Q: The target is a Pseudomonas type II and III secretion system protein: MRWKIALLLLASASAASVQAADLKFSSAVDFTKMEVLLKDDQGANPDLVHLSVALAPAATERARAISLEALGQPLNLSINGQHISTGTVRSELGGELRITMSRSVAKRLLPTLID

The starting binder is a nanobody, numbered sequentially along its chain: QVQLQESGGGLVQAGGSLRLSCAASGSTFSLYSYGWYRQAPGKEREFVATITMFGRTNYADSVKGRFTISRDNAKNTVYLQMNSLKPEDTAVYYCAVDRRGVHPDDDDYDYWGQGTQVTVSS

Modelled complex:
């Protein structure tokens, strides 16, 4: 049985430093559901913004294939042409993702999600 | 850190029903997937059910049709409705957060509750 995998990426000031794989989404095409948590004073890190997405079937397969190829490697996540974060792939990605970002990244990204 | 507390276990006759609850605190509930697992004495812990962030569910074959996992994001709670209980369902039931996947620091914190005992008698 395969578990759904949450992609937990923290926004990093570090440059993409190693042979990182790229996972790129267009929200208009790739996301079938989006929920944004803008503020949670009770959260572990209240300065972060969290985007939860459900992926369209083609995007799910693309995420699965790229993450399987990149197991144990850094993965650069971009949405609508904007770099969101880099994280290490520990297991196959599925059709639902949690994407965590700094408030500055969120300020640039969020307007593009509703264009 | 996520903290999980199970409740709702007890003694029930075969054919009966119980509803387990798992209250979550210390993090944003809606951002996580959750699962129920169980362990009988002398046996390995086994998967029972999962529910994802958007409510997709999956079940072990041994409980399909009898058990239902659900979540209430407003109450930060995951439920396991157990119907048509059998003696082989006797176990300690654990709630857990699914934290596998991509991690920025390879943090392997397993967030488990302390468990609730379910005993099904003939």
């Amino acid at each position: 049985m395969r578990w759904k995998i949450a992609l937990l990426l923290l926004a990093s000031a570090s440059a993409a430093s190693v042979q990182a794989a790229d996972l790129k989404f267009s929200s208009a095409v790739d996301f079938t559901k989006m929920e944004v948590l803008l503020k949670d004073d009770q959260g572990a890190n209240p300065d972060l913004v969290h985007l939860s997405v459900a992926l369209a079937p083609a995007a799910t397969e693309r995420a699965r294939a790229i993450s399987l190829e990149a197991l144990g490697q850094p993965l650069n996540l971009s949405i609508n042409g904007q770099h969101i974060s880099t994280g290490t792939v520990r297991s196959e990605l599925g059709g639902e993702l949690r994407i965590t970002m700094s408030r500055s990244v969120a300020k640039r990204l969020l307007p593009t999600l509703i264009d | 850190q996520v903290q999980l507390q199970e409740s709702g276990g007890g003694l029930v006759q075969a054919g009966g029903s119980l509803r387990l609850s798992c209250a979550a605190s210390g993090s944003t509930f809606s951002l996580y997937s959750y699962g129920w697992y169980r362990q009988a004495p002398g046996k390995e812990r086994e998967f029972v059910a999962t529910i994802t962030m958007f409510g997709r569910t999956n079940y072990a074959d041994s409980v399909k049709g009898r058990f239902t996992i659900s979540r209430d994001n407003a109450k930060n709670t995951v439920y396991l409705q157990m119907n048509s209980l059998k003696p082989e369902d006797t176990a300690v039931y654990y709630c857990a957060v699914d934290r596998r996947g991509v991690h920025p620091d390879d943090d392997d914190y397993d967030y488990w509750g302390q468990g609730t005992q379910v005993t099904v008698s003939s």

A: Binding is judged from predicted interfaces, so structures and outcomes alike are computed rather than measured.

Q: In the binder's CDR2, T52 touches and hydrogen-bonds to target E96. How does T52V fare against the starting design, our reference?

A: It is predicted to fare far worse, with no reliable binding pose. Valine is similar in size but lacks threonine's hydroxyl, so that hydrogen bond probably matters.

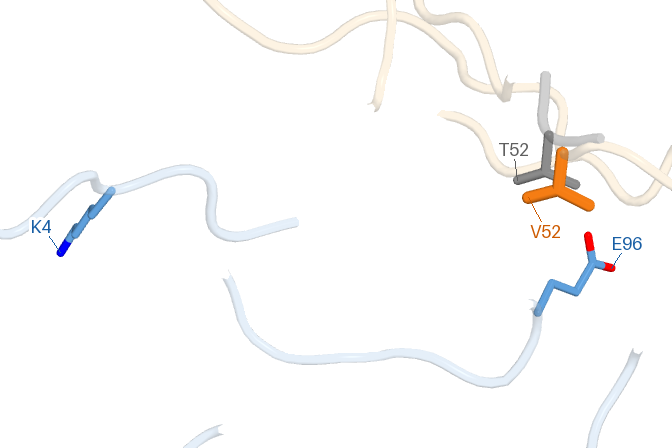
T52V, with the old side chain gray, the new one orange, and target K4 and E96 blue. Here and below, any dashes link polar atoms that lie close in one sampled model; the text counts only contacts that most of the models share.

Q: Binder P104, in CDR3, has no consistent target contact. Does P104V reduce affinity?

A: No, predicted affinity seems steady. The pose changes, but valine only grazes target S85, apparently adding little. The reference stays.

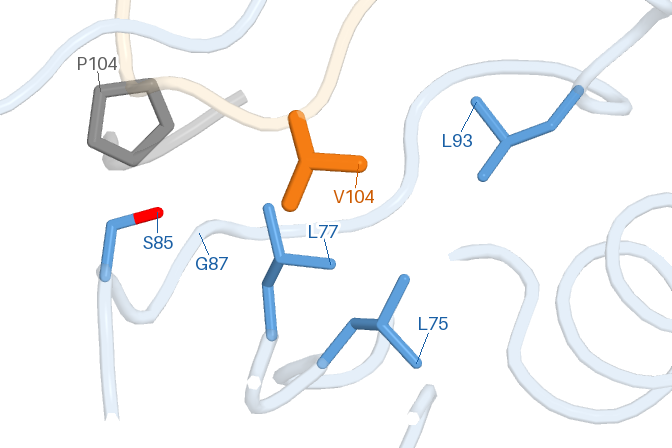
P104V with target L75, L77, S85, G87 and L93, the old binder overlaid on the new pose.

Q: Binder F54, in CDR2, rests against target K33, E35, S52, V53, A54 and E96, its backbone hydrogen-bonding to E96. Is F54M favorable?

A: No, it is predicted to be unfavorable, and the candidate has no convincing placement. Flexible methionine may fill this broad patch less well than a flat ring.

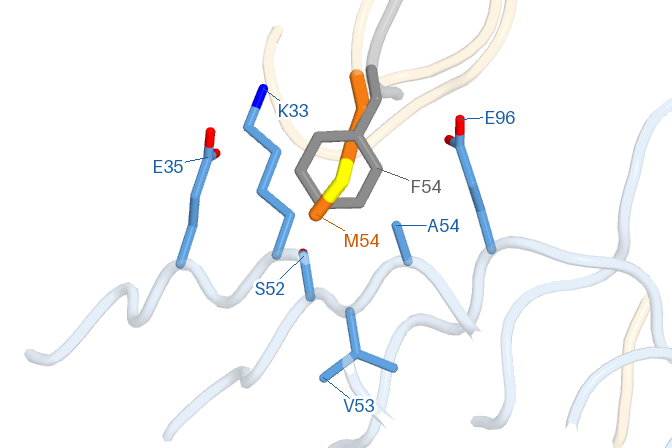
F54M with target K33, E35, S52, V53, A54 and E96.

Q: Binder V102, in CDR3, lies against the target strand at G87, T88 and V89. Does V102G send binding up, down or leave it flat?

A: Flat, in the prediction, so valine stays. The binder repositions, and glycine brushes target L93, E96, L97 and R98. Binder H103 gains contacts with target L77 and I99 and a backbone hydrogen bond with R98, which may offset the lost packing.

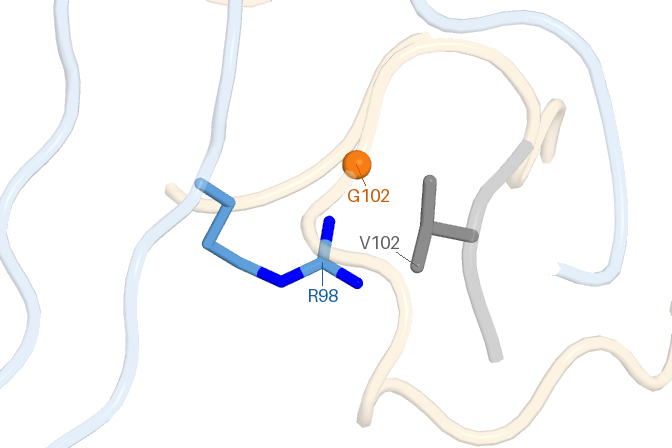
V102G with target R98, the old binder overlaid on the new pose.

Q: Binder D106, in CDR3, has no regular partner on the target. Would D106N make the complex more or less stable?

A: About equally stable, as modelled, and it is not kept. Asparagine finds no partner either, so the charge seems unimportant in this reference.

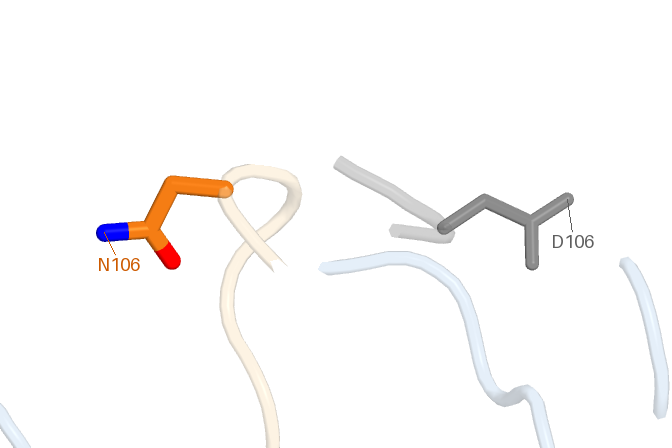
D106N, the old binder overlaid on the new pose, with no target residue close enough to draw.

Q: Back at binder P104, which lacks a lasting contact, how does P104E fare?

A: It fares better in the prediction and becomes the reference. In a shifted pose, E104 lies against target R90, forms a salt bridge with it, and pairs backbones with target T88. Binder V102 gains contact with target L97, while binder H103 reaches target S85 and the L75 backbone. Since valine here changes little, the gain probably comes from glutamate meeting a positive charge rather than simply from removing proline.

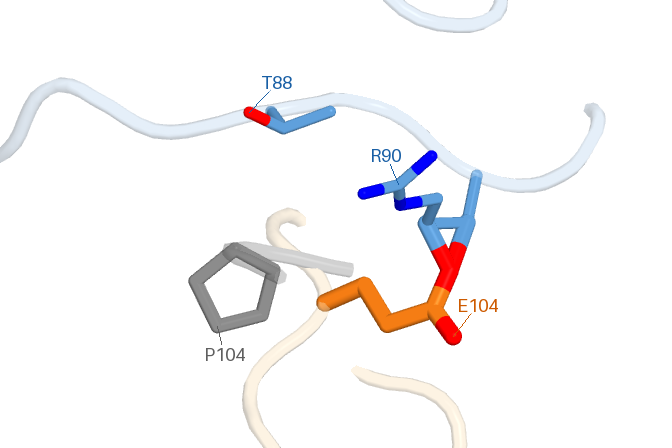
P104E with target T88 and R90, the old binder overlaid on the new pose.

Q: Binder H103, in CDR3, now sits against target S85, T86 and G87, hydrogen-bonding to S85 and the backbones of L75 and G87. Does H103K reduce affinity?

A: Yes, predicted affinity falls sharply. The binder moves, and lysine holds no consistent contact. A long, charged side chain may be poorly suited to this uncharged stretch of strand.

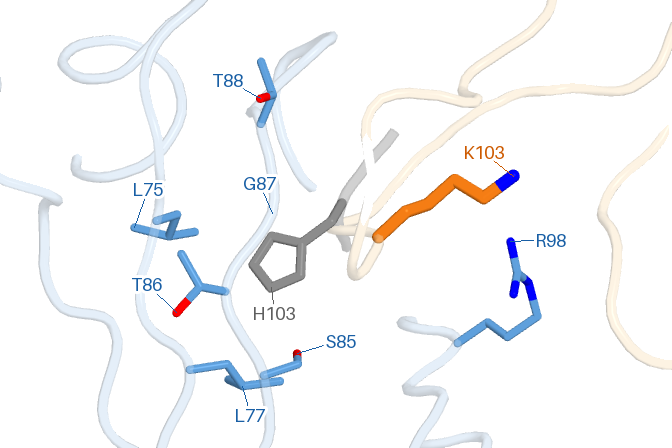
H103K with target L75, S85, T86, G87 and nearby residues.

Q: Is H103P, replacing that same hydrogen-bonding histidine, favorable?

A: Yes, it is predicted to be favorable, and it joins P104E in the reference. Proline keeps only the contact with target S85, but binder V102 gains backbone-to-backbone hydrogen bonds with target R98 and T100, and binder E104 bonds to the backbone of target R90. Proline restricts backbone motion, so it may hold CDR3 in a shape that helps its neighbors bind.

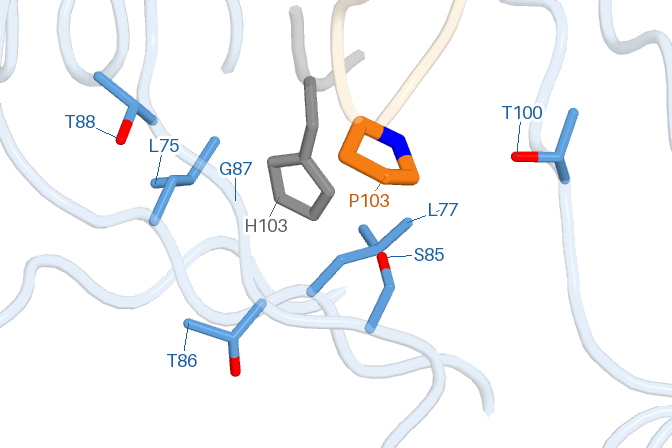
H103P with target L75, S85, T86, G87, T100 and nearby residues.

Q: Binder E104 now leans on target R90 and hydrogen-bonds to its backbone and to target S91. Up, down or flat for E104R?

A: Far down, by prediction. Arginine lies against target T100 instead. Binder V102 and P103 gain some packing, but binder M53, R100 and V102 each lose a hydrogen bond. Repulsion from target R90 plausibly redirects the now positive side chain.

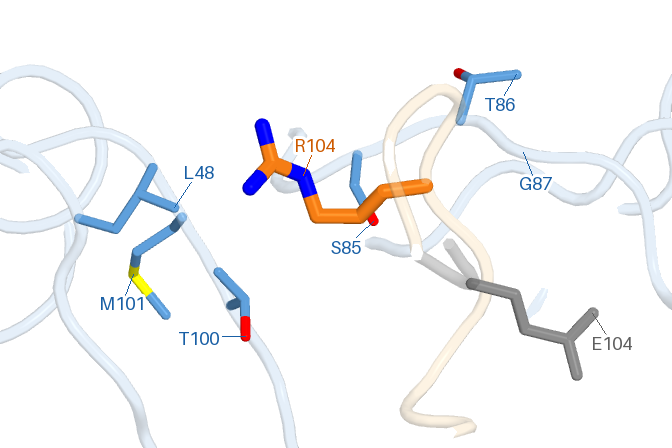
E104R with target S85, T100, M101 and nearby residues, the old binder overlaid on the new pose.

Q: Binder F54 still covers target K33, E35, S52 to A54, and E96. With F54W, would the complex be more or less stable?

A: Much less stable, as computed. Tryptophan covers the same residues and hydrogen-bonds to target E35, yet the backbone bonds from binder positions 53 and 54 to target E96 disappear, along with CDR3 contacts to target S91 and L97. The larger ring may push the binder out of alignment.

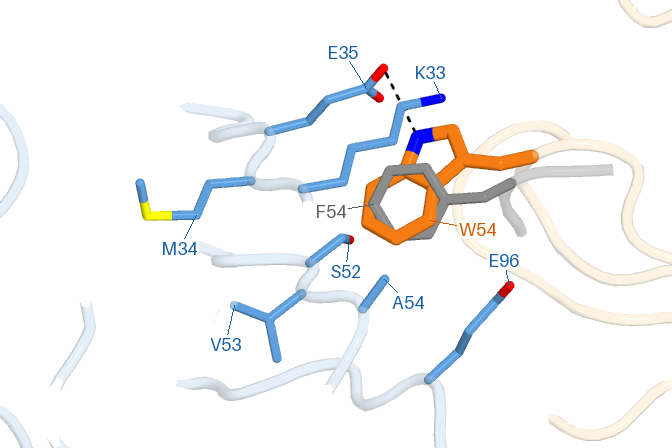
F54W with target K33, M34, E35, S52, V53, A54 and E96.

Q: How does E104H fare, replacing the binder glutamate that holds target R90 and S91?

A: It is predicted to fare worse. In an altered pose, histidine settles against target L75 and S85 to T88, hydrogen-bonding to S85. Hydrogen bonds elsewhere are both gained and lost, and binder R99 comes close to the like-charged target R90. As with arginine, new contacts apparently fail to replace glutamate's hold on that target loop.

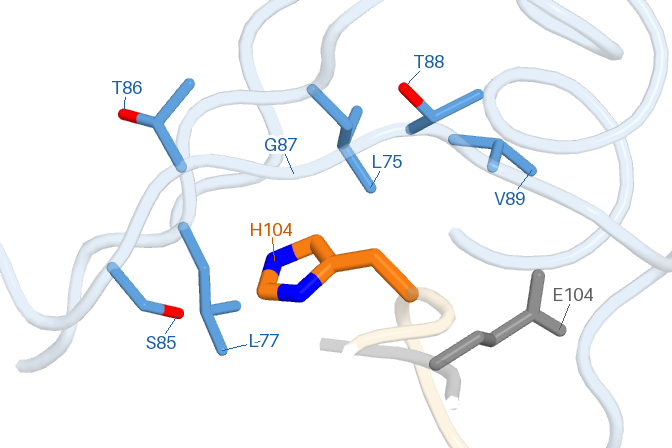
E104H with target L75, L77 and S85 to V89.

Q: In the current reference, binder D106 forms a salt bridge with target R90. Does D106A reduce affinity?

A: No, affinity is expected to stay about level, and the reference is unchanged. Alanine only skims target R90. The bridge seems dispensable, perhaps because binder E104 also engages that arginine.

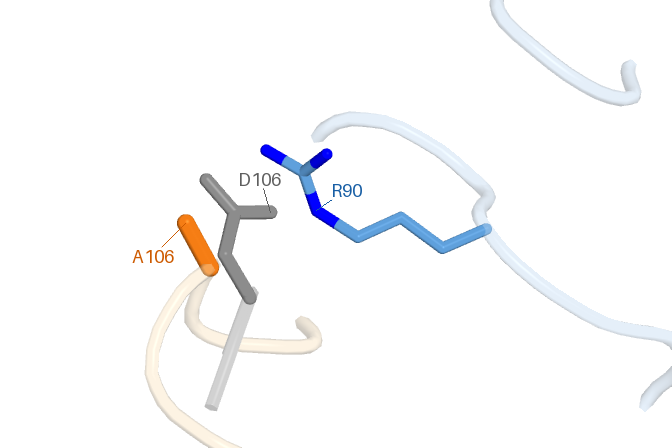
D106A with target R90.

Q: Is D106W, at the same salt-bridging position, a favorable mutation?

A: No, the prediction is strongly unfavorable. The pose moves, and tryptophan scarcely reaches target T100. Binder R99 and V102 lose their hydrogen bonds to target R98, as does binder R100 to target S91. Since alanine is tolerated, bulk is a likelier cause than the lost charge.

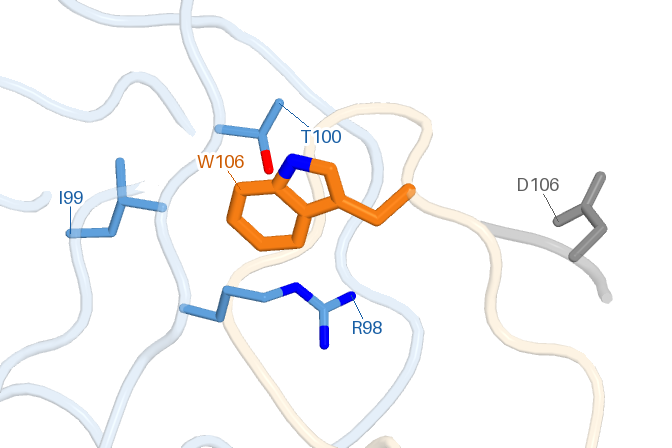
D106W with target R98, I99 and T100, the old binder overlaid on the new pose.

Q: Binder R100, in CDR3, hydrogen-bonds to target S91. Is binding up, down or flat with R100W?

A: Predicted binding is steeply down, and no dependable pose emerges. A rigid, bulky ring probably cannot reproduce arginine's flexible reach to this target loop.

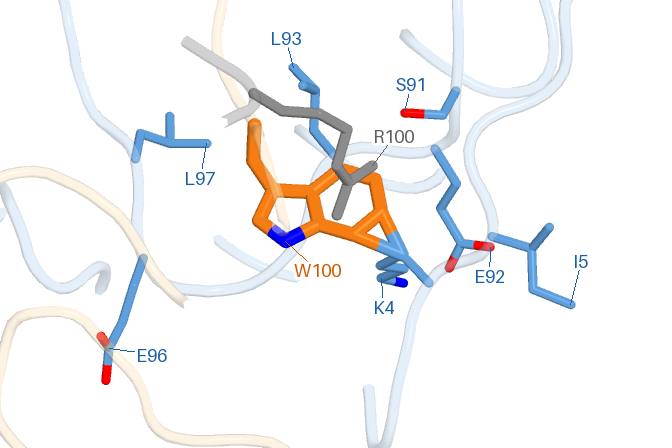
R100W with target S91, E92, L93, E96 and nearby residues.

Q: If R100N replaced that same partner of target S91, would the complex be more or less stable?

A: Far less stable in the model. Asparagine bonds to the backbones of target G94 and E96 instead, and binder M53 loses its backbone bond to E96, although binder V102 gains contact with target L77. Polarity alone seems insufficient, and arginine's length or charge may be needed.

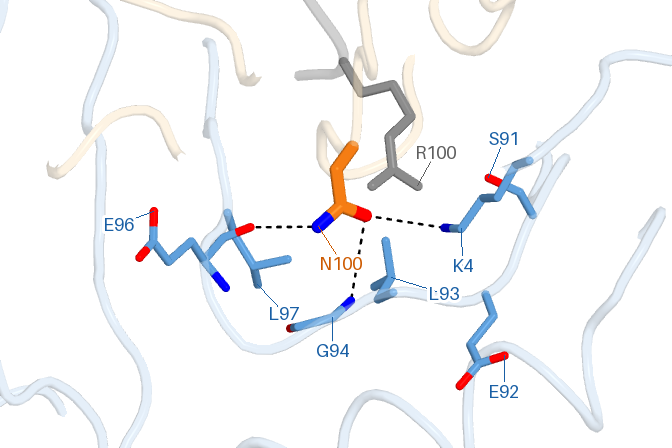
R100N with target S91, G94, E96 and nearby residues.

Q: Binder R56, in CDR2, forms a salt bridge with target E96 in the starting design but now only grazes it. How does R56Q fare?

A: Far worse, by prediction, with no trustworthy pose. So light a contact does not explain so large a loss, though longer-range attraction to the glutamate may contribute.

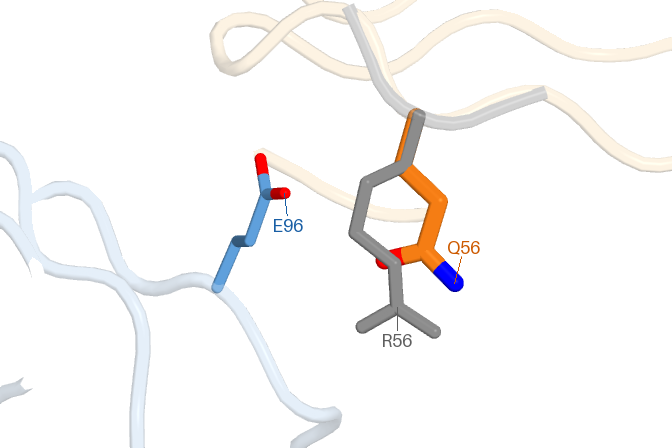
R56Q with target E96, the candidate overlaid on the reference pose.

Q: Binder L31, in CDR1, nestles against target L37, H50 and R98. Does L31W reduce affinity?

A: Yes, computed affinity drops greatly, and the candidate cannot be placed with confidence. Leucine probably suits a space too tight for tryptophan.

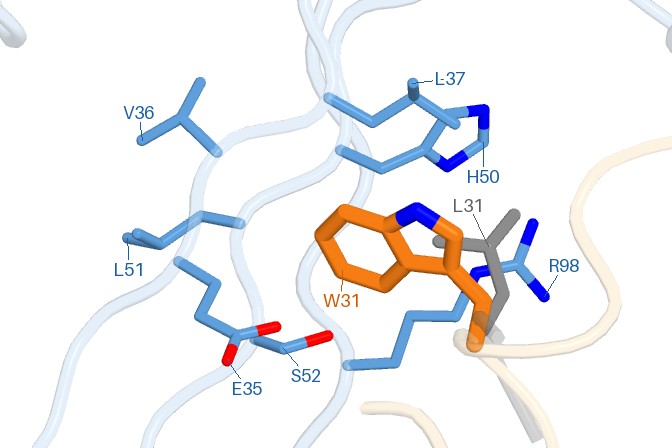
L31W with target L37, H50, R98 and nearby residues.

Q: Returning to binder R56 and its light contact with target E96, is R56D favorable?

A: No, it is predicted to be highly unfavorable, again without a reliable pose. Aspartate could repel target E96, but neutral glutamine also fares badly, suggesting that losing arginine is itself costly.

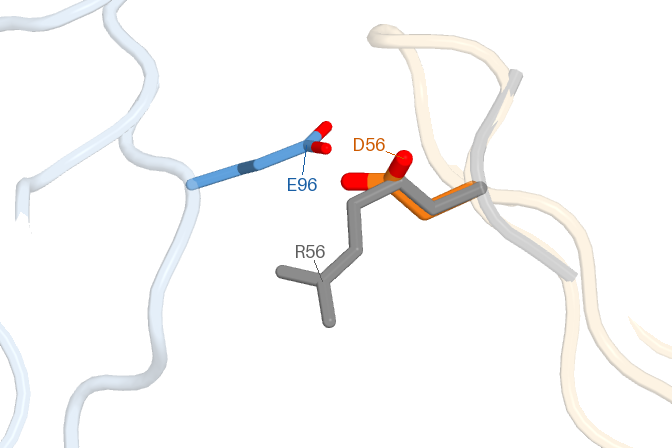
R56D with target E96, the candidate overlaid on the reference pose.

Q: Binder D107, in CDR3, makes no sustained target contact. Up, down or flat for D107N?

A: Flat, as predicted, and the mutation is not carried forward. Asparagine also stays clear of the target, which probably explains the indifference.

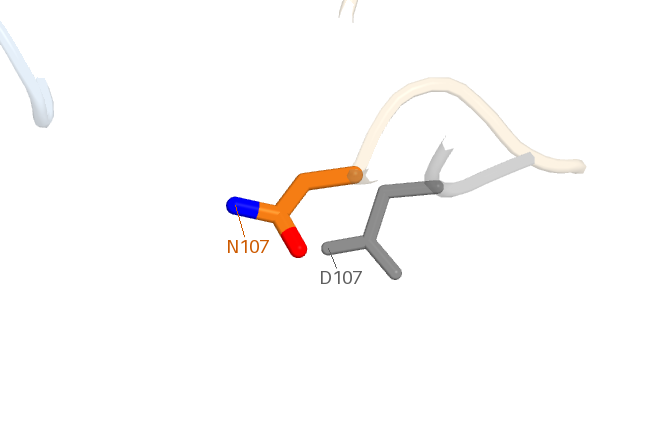
D107N, with no target residue close enough to draw.

Q: Which design comes out best overall?

A: The one carrying P104E and H103P: QVQLQESGGGLVQAGGSLRLSCAASGSTFSLYSYGWYRQAPGKEREFVATITMFGRTNYADSVKGRFTISRDNAKNTVYLQMNSLKPEDTAVYYCAVDRRGVPEDDDDYDYWGQGTQVTVSS

It is predicted to bind far better than the starting design, with moderate confidence in its modelled interface.

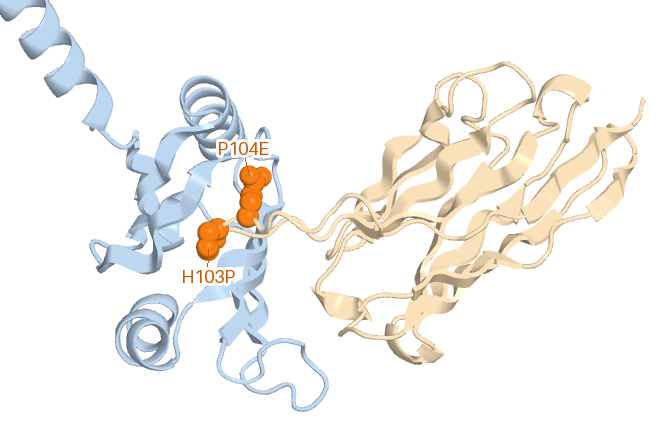
The whole final complex, with the target pale blue, the binder pale orange, and the side chains changed by H103P and P104E as orange spheres.

Q: What does this target want from a binder?

A: The predictions favor a close fit against its strands and polar contacts with its R90 and S91 loop. In CDR1, binder L31 supplies a medium-sized hydrophobic side chain for target L37, H50 and R98. In CDR2, they favor the hydroxyl of binder T52 and the arginine at 56 near target E96, with the ring of binder F54 preferred to methionine or tryptophan.

In CDR3, they favor a long, positive R100 reaching target S91, proline at 103 beside target S85, and an acidic E104 against target R90. That arrangement lets the backbone of binder V102 pair with target R98 and T100. Binder position 106 tolerates alanine, and 107 tolerates asparagine.

The predictions argue against tryptophan at binder positions 31, 54, 100 and 106, lysine at 103, and arginine or histidine at 104. They also caution against new side-chain contacts that come at the cost of the backbone hydrogen bonds to target E96.